The target is a bacterial protein of the YhcH/YjgK/YiaL family. Its binding site comprises a strand running from Leu50 to Leu55, the charged stretch that follows it (Glu57, Asp61, Arg62 and Arg63), a loop spanning Asp96 to Leu102, and neighbors that include Pro138 and Gln140. The binder is a 67-residue helical miniprotein.

Target sequence: MITGSLNTLQRTPLPAPLDRIMVEVVQSVEQWLQAPLGKQEIDGLTLFCLVSEELTEPAADRRGEFHQQYLDIQLLLRGEEWIGVGPHGYVAEGADHPHPDLWFVEDEQTSYLALQPGDFAIFWPGELHRPLCTPNQPAQVKKLVVKVHRDLLAGL

Starting binder sequence: RLKITKEEFVERISRFAAKLAAGEVTEEDVKEMQRIIDYMKYNFPEVGPLIIEARALLYAARQFLAR

This is the structural model for those sequences.
């Protein structure tokens, strides 16, 4: 897991493919605030962006999740989001699997990231995250998720 | 396995809202709506407003069931 903010990106060491994606694809919050909701392909299934508007929920109503084929770059565009995180690595075995590259886990989270617009978290394949949490009342967020296929991460 | 169109999602939201308004929503209804939301988010992220509506109903249903 790598955390940072776009306003401190130059001080955040990133592997070359991820740094290039942040600079050339993500660029800024303003780039994406007016983008249409849904999927934008950058390089087919190898690299694509998901722009969404969501409602945050109490942590007790959220589930932890992980992926196997994709790394997530999760950037908050508007609102406030807490993401539950933990250091334990998961493999696609014995977990709930409602979708091809999505597994839910029922294990507890050890800590939360409090994100503001421009803050990001990067989750590697197998890394736990519990997105869309709030310690407050449910509220709207807008977020960008960049999906980076693990083939782009070869050699890391 | 779960395959739901955008139009079917609207119908499912309406039925869930009606059950909630009647005080008839169940734990099973909540679990089913959660699975539908997960499916729609992954397959049709462009329907954000519908997903927001569905999550708001789900929150209200969970509050109702916890009383």
């Amino acid at each position: 897991m790598i955390t940072g903010s776009l306003n401190t990106l130059q001080r955040t060491p990133l592997p070359a493919p991820l740094d290039r994606i942040m600079v050339e694809v993500v660029q800024s919050v303003e780039q994406w605030l007016q983008a249409p909701l849904g999927k934008q392909e950058i390089d087919g299934l190898t690299l694509f962006c998901l722009v969404s508007e969501e409602l945050t929920e109490p942590a007790a109503d959220r589930r932890g999740e992980f992926h196997q084929q994709y790394l997530d770059i999760q950037l908050l565009l508007r609102g406030e989001e807490w993401i539950g995180v933990g250091p334990h690595g998961y493999v696609a075995e014995g977990a709930d699997h409602p979708h091809p590259d999505l597994w839910f886990v029922e294990d507890e989270q050890t800590s939360y990231l409090a994100l503001q617009p421009g803050d990001f978290a990067i989750f590697w394949p197998g890394e736990l995250h519990r997105p869309l949490c709030t310690p407050n009342q449910p509220a709207q967020v807008k977020k960008l998720v960049v999906k980076v296929h693990r083939d782009l991460l070869a050699g890391l | 396995r779960l395959k739901i169109t955008k139009e079917e999602f609207v119908e499912r939201i309406s039925r869930f809202a009606a059950k909630l308004a009647a005080g008839e929503v169940t734990e099973e209804d909540v679990k089913e709506m959660q699975r539908i939301i997960d499916y729609m988010k992954y397959n049709f992220p462009e329907v954000g407003p519908l997903i927001i509506e569905a999550r708001a109903l789900l929150y209200a249903a969970r509050q109702f069931l916890a009383r």

All structures and binding outcomes described here come from computation, and none is measured. Each variant carries one binder substitution and is compared with the best design so far.

## Variant 1: I52Q

I52Q greatly weakens predicted binding to the target. Ile52, in the binder's third helix, rests against target Glu53, Glu54, Leu55 and Gln140. With glutamine here, no reliable bound arrangement emerges. Although most of these neighbors are polar, their backbone and side-chain carbons can offer a nonpolar surface, which an amide probably suits poorly. The starting design is retained.

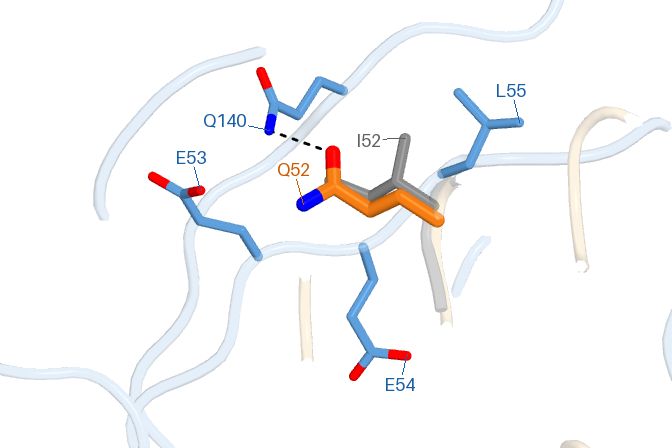
I52Q beside target Glu53, Glu54, Leu55 and Gln140, with the old side chain in gray, the new one in orange and target residues in blue. Here and below, any dashes link polar atoms that lie close in one sampled model; only those that persist from model to model count as bonds in the text.

## Variant 2: R67Q

Predicted affinity after R67Q stands about level with that of the starting design. Position 67 is the binder's C-terminus, where neither arginine nor glutamine keeps up a contact with the target. The positive charge seems dispensable this far from the interface, and the substitution is not kept.

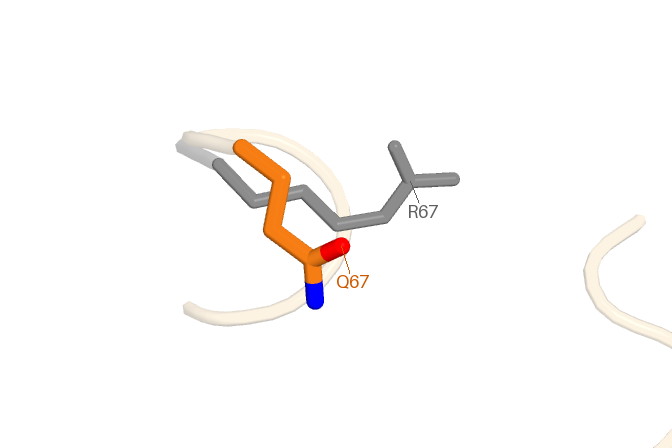
R67Q, with no target residue near enough to be shown.

## Variant 3: I52L

The binder bearing I52L is expected to hold the target far less well than the starting design. Leucine meets the same target residues as isoleucine (Glu53, Glu54, Leu55 and Gln140), so the contacts alone do not account for the loss. The two side chains are isomers that branch at different carbons, which suggests that shape matters here as well as hydrophobicity. Ile52 stays.

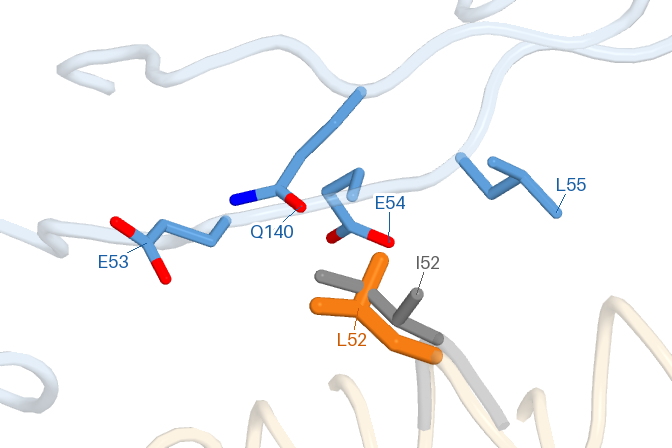
I52L among target Glu53, Glu54, Leu55 and Gln140.

## Variant 4: Y42W

Y42W makes essentially no difference to modelled engagement of the target. Tyr42, in the binder's second helix, lies against target His99. Tryptophan preserves this packing and adds a hydrogen bond to the same histidine. The loop evidently accommodates a larger ring, but the added bond brings no clear benefit, and tyrosine is retained.

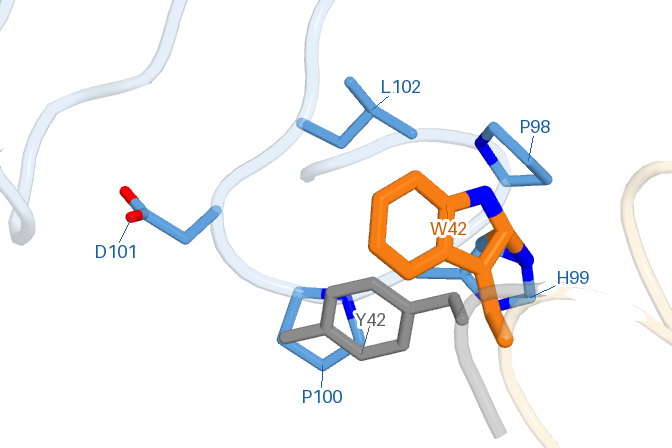
Y42W next to the target loop from Pro98 to Leu102, including His99.

## Variant 5: A56L

A56L is classed by the prediction as strongly affinity-reducing. Ala56, one turn along the third helix from Ile52, only grazes target Leu55. Leucine might seem a natural partner for that hydrophobic residue, yet the variant yields no dependable model of the complex. The likely reason is that the helix lies too close to the target to admit a bulkier side chain. Ala56 stays.

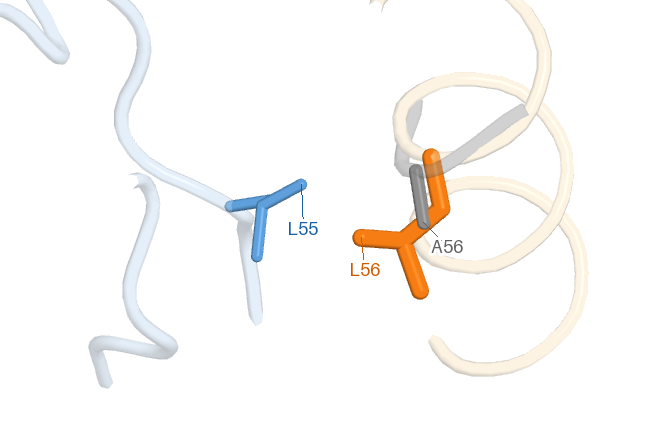
A56L opposite target Leu55.

## Variant 6: E46Q

E46Q leaves predicted binding about unchanged. Glu46 sits in the loop between the binder's second and third helices and just brushes target Leu37, as does the glutamine that replaces it. At this edge of the interface, the negative charge appears to matter little. The substitution is not adopted.

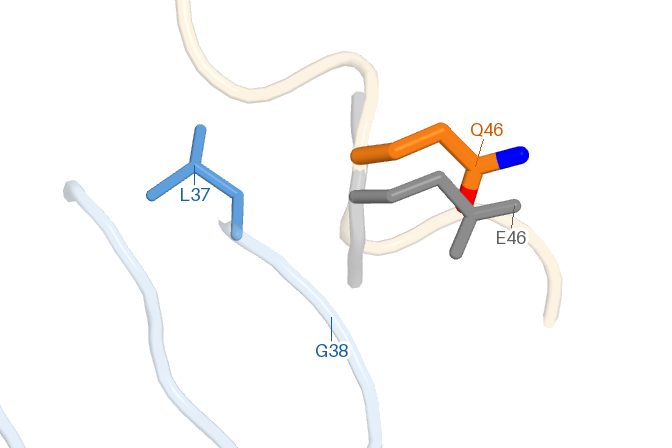
E46Q near target Leu37 and Gly38.

## Variant 7: Y42F

Computed affinity after Y42F is comparable to that of the starting design. Phenylalanine keeps the binder's packing against target His99 and also reaches Pro100. Together with Y42W, this suggests that a large aromatic surface is what counts at this position and that, in the starting design, the tyrosine hydroxyl is optional. Tyr42 remains.

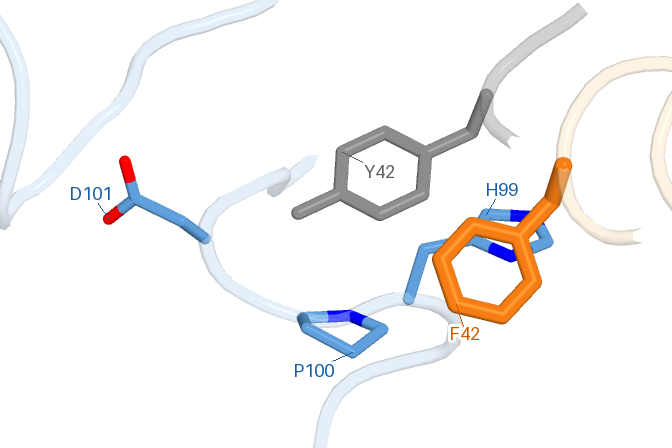
Y42F alongside target His99, Pro100 and Asp101.

## Variant 8: K41S

The binder bearing K41S is predicted to hold the target far better than the starting design. Lys41, in the second helix, packs against target Glu54 and forms a salt bridge with it, but also lies near the positive charge of target Arg62. Serine hydrogen-bonds to Glu54 instead, and binder Pro45 gains contact with target Ser52. A small, neutral side chain plausibly keeps a polar link while removing the repulsion and letting the helix settle more closely. K41S becomes the best design so far.

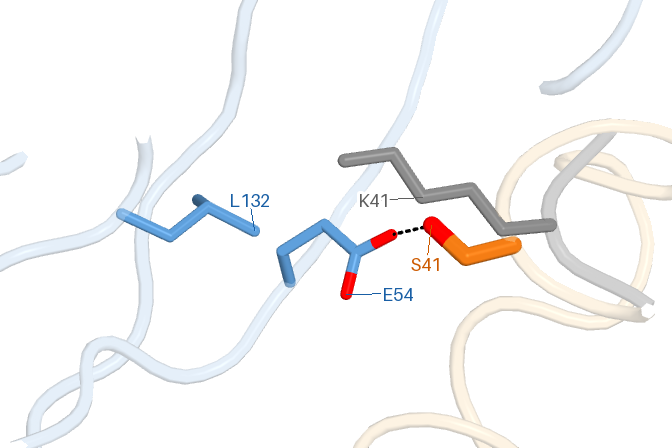
K41S with target Glu54 and Leu132.

## Variant 9: I52R

For modelled engagement of the target, I52R is a large loss relative to the K41S design. Arginine could in principle pair with target Glu53 or Glu54, but no credible bound arrangement is found, and the packing of Ile52 on those residues, Leu55 and Gln140 has no clear replacement. As with glutamine and leucine, the inference is that this spot calls for the compact, nonpolar shape of isoleucine, which is kept.

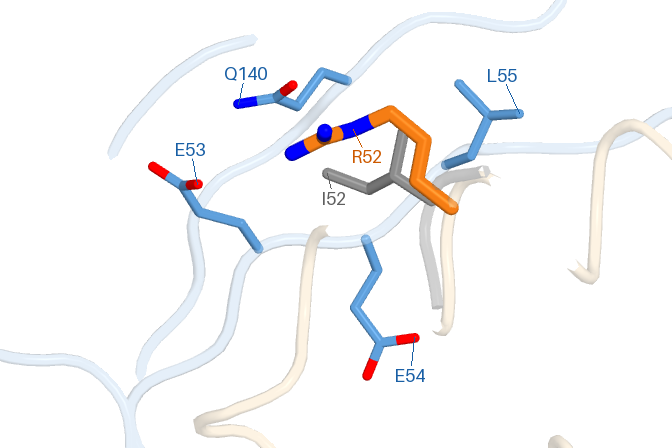
I52R facing target Glu53, Glu54, Leu55 and Gln140.

## Variant 10: N43D

N43D is classed as affinity-neutral in the prediction. Asn43, near the end of the binder's second helix, hydrogen-bonds to target His99. Aspartate keeps a hydrogen bond and also packs against the histidine. The two side chains are nearly the same shape, and the added charge seems to offer no net advantage. The K41S design stands.

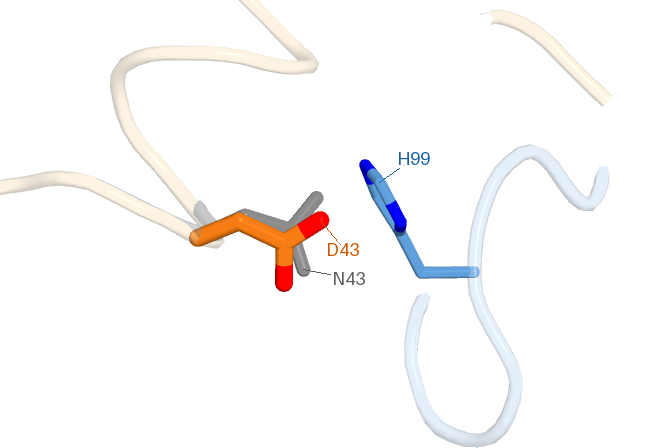
N43D beside target His99.

## Variant 11: E46I

E46I weakens predicted binding. Binder Glu46 makes only glancing contact with target Leu37 and Gly38, whereas isoleucine packs against Leu37, so the loss is not evident from the contacts. Since glutamine is tolerated, a branched, nonpolar side chain may be ill suited to this binder loop or its exposure to solvent. Glu46 is retained.

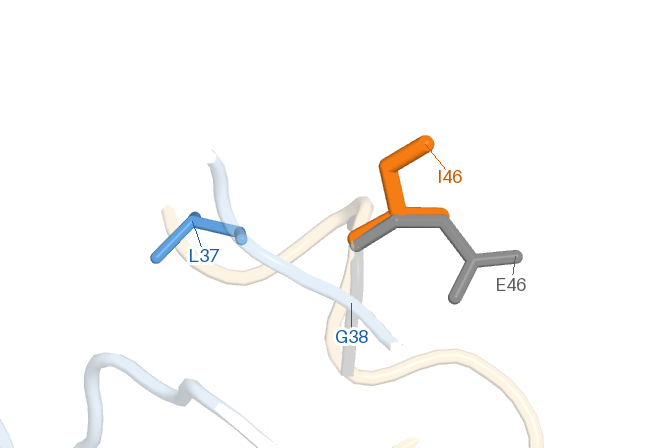
E46I with target Leu37 and Gly38.

## Variant 12: R62N

Predicted affinity after R62N falls far below that of the best design so far. Binder Arg62, late in the third helix, forms salt bridges with target Glu57 and Asp61 and packs against the latter. With asparagine, the complex cannot be modelled with confidence. A short, neutral side chain presumably lacks both the reach and the charge that this acidic patch favors. The arginine stays.

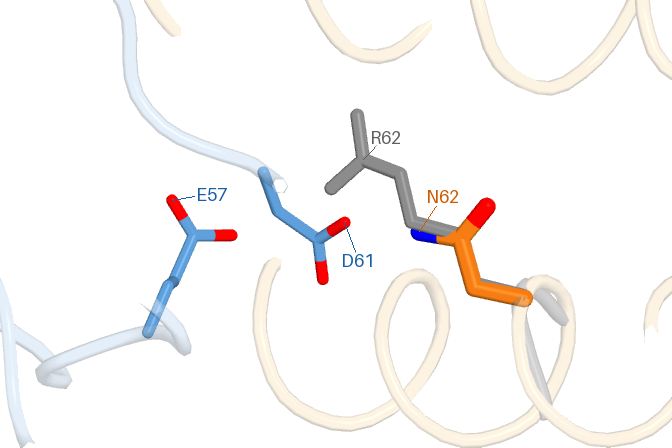
R62N, superimposed on the earlier design's pose, near target Glu57 and Asp61.

## Variant 13: N43V

The binder bearing N43V is expected to hold the target better than the K41S design. Valine trades the hydrogen bond between Asn43 and target His99 for nonpolar packing on that residue, and contacts shift elsewhere. Binder Leu2 now packs on target Pro98 and forms a backbone-to-backbone hydrogen bond with it, while binder Gln34 hydrogen-bonds to target Glu57. The salt bridges from binder Asp38 to target Arg63 and from binder Arg62 to target Glu57 are lost, as is the packing of binder Ile52 on target Leu55.

The gain may therefore reflect an adjusted seating of the whole binder as much as the valine contact itself. K41S/N43V becomes the best design so far.

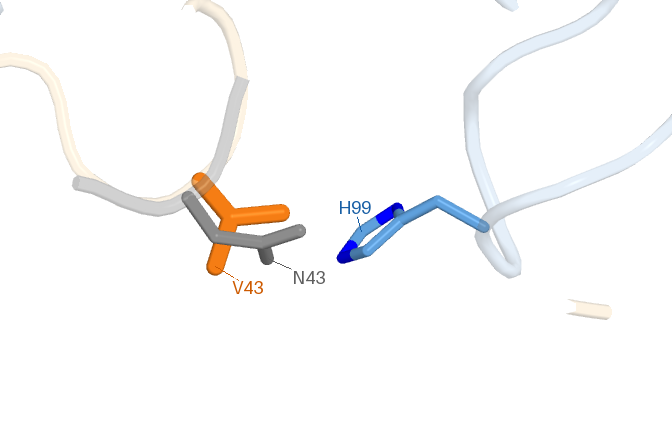
N43V against target His99.

## Variant 14: Q34N

Q34N brings no appreciable change in modelled engagement. Gln34, in the binder's second helix, hydrogen-bonds to target Glu57, while the shorter asparagine only skims Glu57, Asp61 and Arg63. Binder Asp38 regains its salt bridge with target Arg63 and no longer lies close to the like-charged Glu57, but binder Tyr42 loses a hydrogen bond to the backbone of target Asp101. These changes may offset one another. Gln34 is kept.

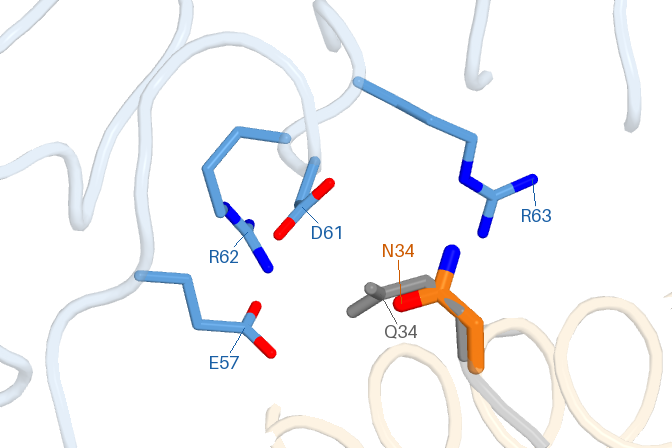
Q34N near target Glu57, Asp61, Arg62 and Arg63.

## Variant 15: S41D

The prediction classes S41D as strongly affinity-reducing. In place of the hydrogen bond from binder Ser41 to target Glu54, aspartate sets a negative charge beside that glutamate. The contacts that binder Leu2 and Gln34 gained with N43V disappear, and those lost with N43V return. Repulsion is the likely cause. With acidic Glu54 and basic Arg62 of the target both nearby, a neutral side chain seems to suit position 41 better than either charge. Ser41 stays.

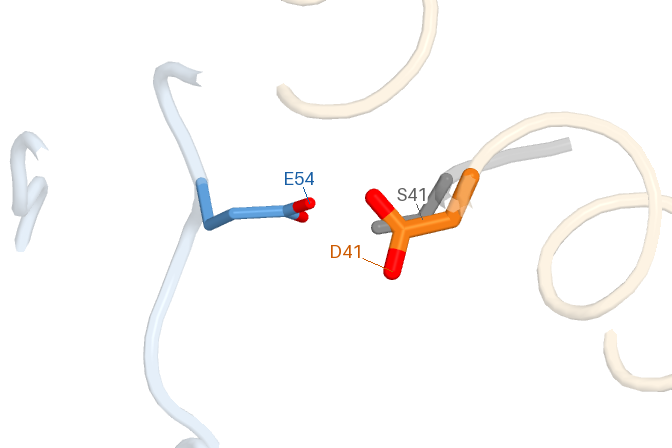
S41D next to target Glu54.

## Variant 16: R35L

R35L leaves computed binding about where it is. Arg35, in the binder's second helix, packs on target Asp96 and forms a salt bridge with it. Leucine packs on target Pro98 and Phe104 instead, and binder Tyr42 gains a hydrogen bond to target Lys147. The new contacts apparently make up for the lost ion pair, so either chemistry can serve here. The substitution is not carried forward.

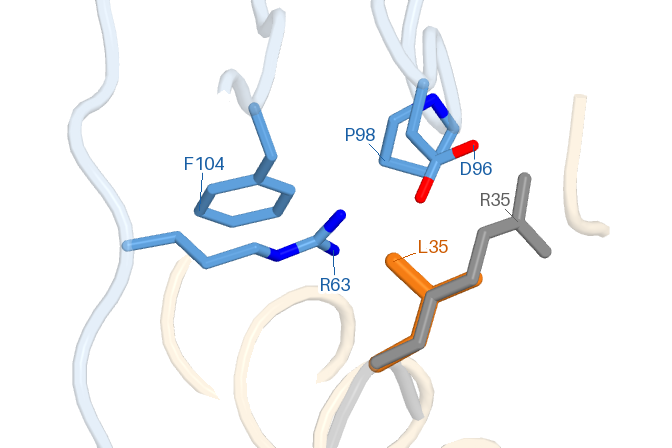
R35L among target Arg63, Asp96, Pro98 and Phe104.

## Variant 17: Y59F

Predicted affinity after Y59F roughly matches that of the best design so far. Tyr59, in the binder's third helix, packs against target Pro58 and Pro138 and hydrogen-bonds to Gln137. Phenylalanine keeps the proline contacts and gives up the hydrogen bond. Aromatic rings pair well with prolines, and the ring probably supplies most of this residue's contribution. Tyr59 is retained.

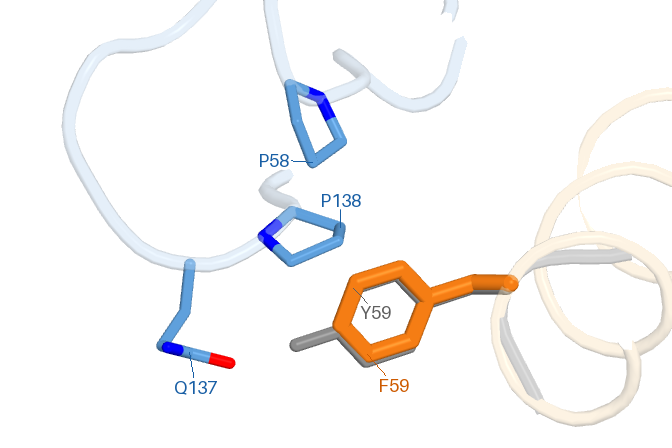
Y59F with target Pro58, Gln137 and Pro138.

## Variant 18: Y42H

The binder bearing Y42H is predicted to hold the target far less well than K41S/N43V. In that design, Tyr42 packs on target His67, His99 and Leu102 and hydrogen-bonds to the backbone of Asp101. Histidine retains only the Leu102 contact. As with S41D, the binder's Leu2 and Gln34 contacts vanish and those lost with N43V reappear. Given that tryptophan and phenylalanine are tolerated in the starting design, histidine is probably too small and polar to fill this part of the site. Tyr42 stays.

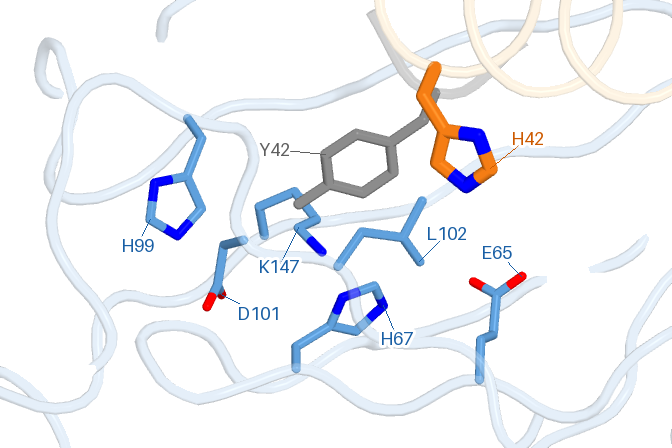
Y42H surrounded by target Glu65, His67, His99, Asp101, Leu102 and Lys147.

## Variant 19: R55L

For predicted engagement of the target, R55L is a major loss. Arg55, in the binder's third helix, forms salt bridges with target Glu54 and Glu57 and packs on Leu55 and Glu57, although it also lies near target Arg62. The leucine variant gives no trustworthy bound structure. Pairing with the glutamates evidently outweighs the nearby like charge, and a nonpolar side chain would leave them without that partner. Arg55 is kept.

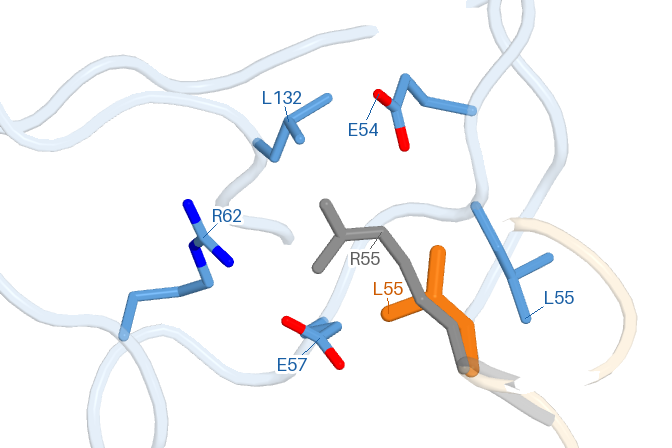
R55L, overlaid on the earlier design's pose, with target Glu54, Leu55, Glu57, Arg62 and Leu132.

## Final design and target preferences

The best design overall is K41S/N43V. Its interface is modelled with confidence, and it is predicted to bind far better than the starting design.

Final binder sequence: RLKITKEEFVERISRFAAKLAAGEVTEEDVKEMQRIIDYMSYVFPEVGPLIIEARALLYAARQFLAR

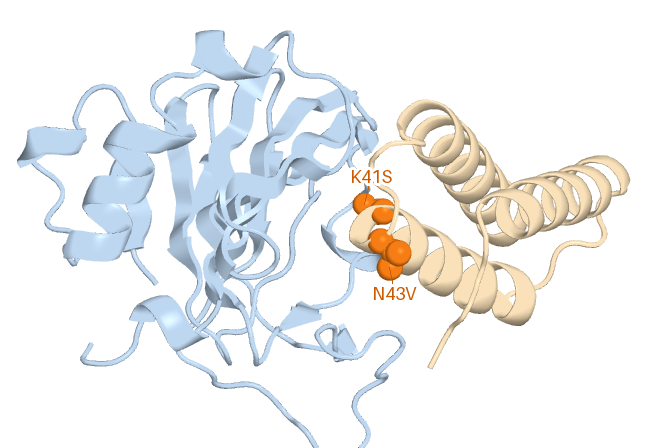
The final complex, with the target in pale blue, the binder in pale orange and the substituted side chains, Ser41 and Val43, as orange spheres.

On the binder's third helix, the predictions favor a close steric fit flanked by positive charge. Position 52 wants isoleucine against the target strand, and position 56 a small residue opposite target Leu55. Arginines at binder positions 55 and 62 serve the acidic patch of target Glu54, Glu57 and Asp61. At position 59, tyrosine or phenylalanine suits target Pro58 and Pro138.

On the second helix, the predictions favor a small, neutral hydrogen-bonding residue at position 41 facing target Glu54, a large aromatic at 42 against the target's His99 loop, and valine over asparagine or aspartate at 43. Binder positions 34, 35 and 67 accept the alternatives tried, and position 46 accepts glutamine.

The choices to avoid, according to the models, are a charge at binder position 41, histidine at 42, isoleucine at 46, replacement of Ile52 even by leucine, added bulk at 56, and loss of the arginine at 55 or 62. An extra hydrogen bond or packing contact does not by itself improve predicted binding; both gains here come from giving up a salt bridge or hydrogen bond for a side chain that appears to fit its surroundings better.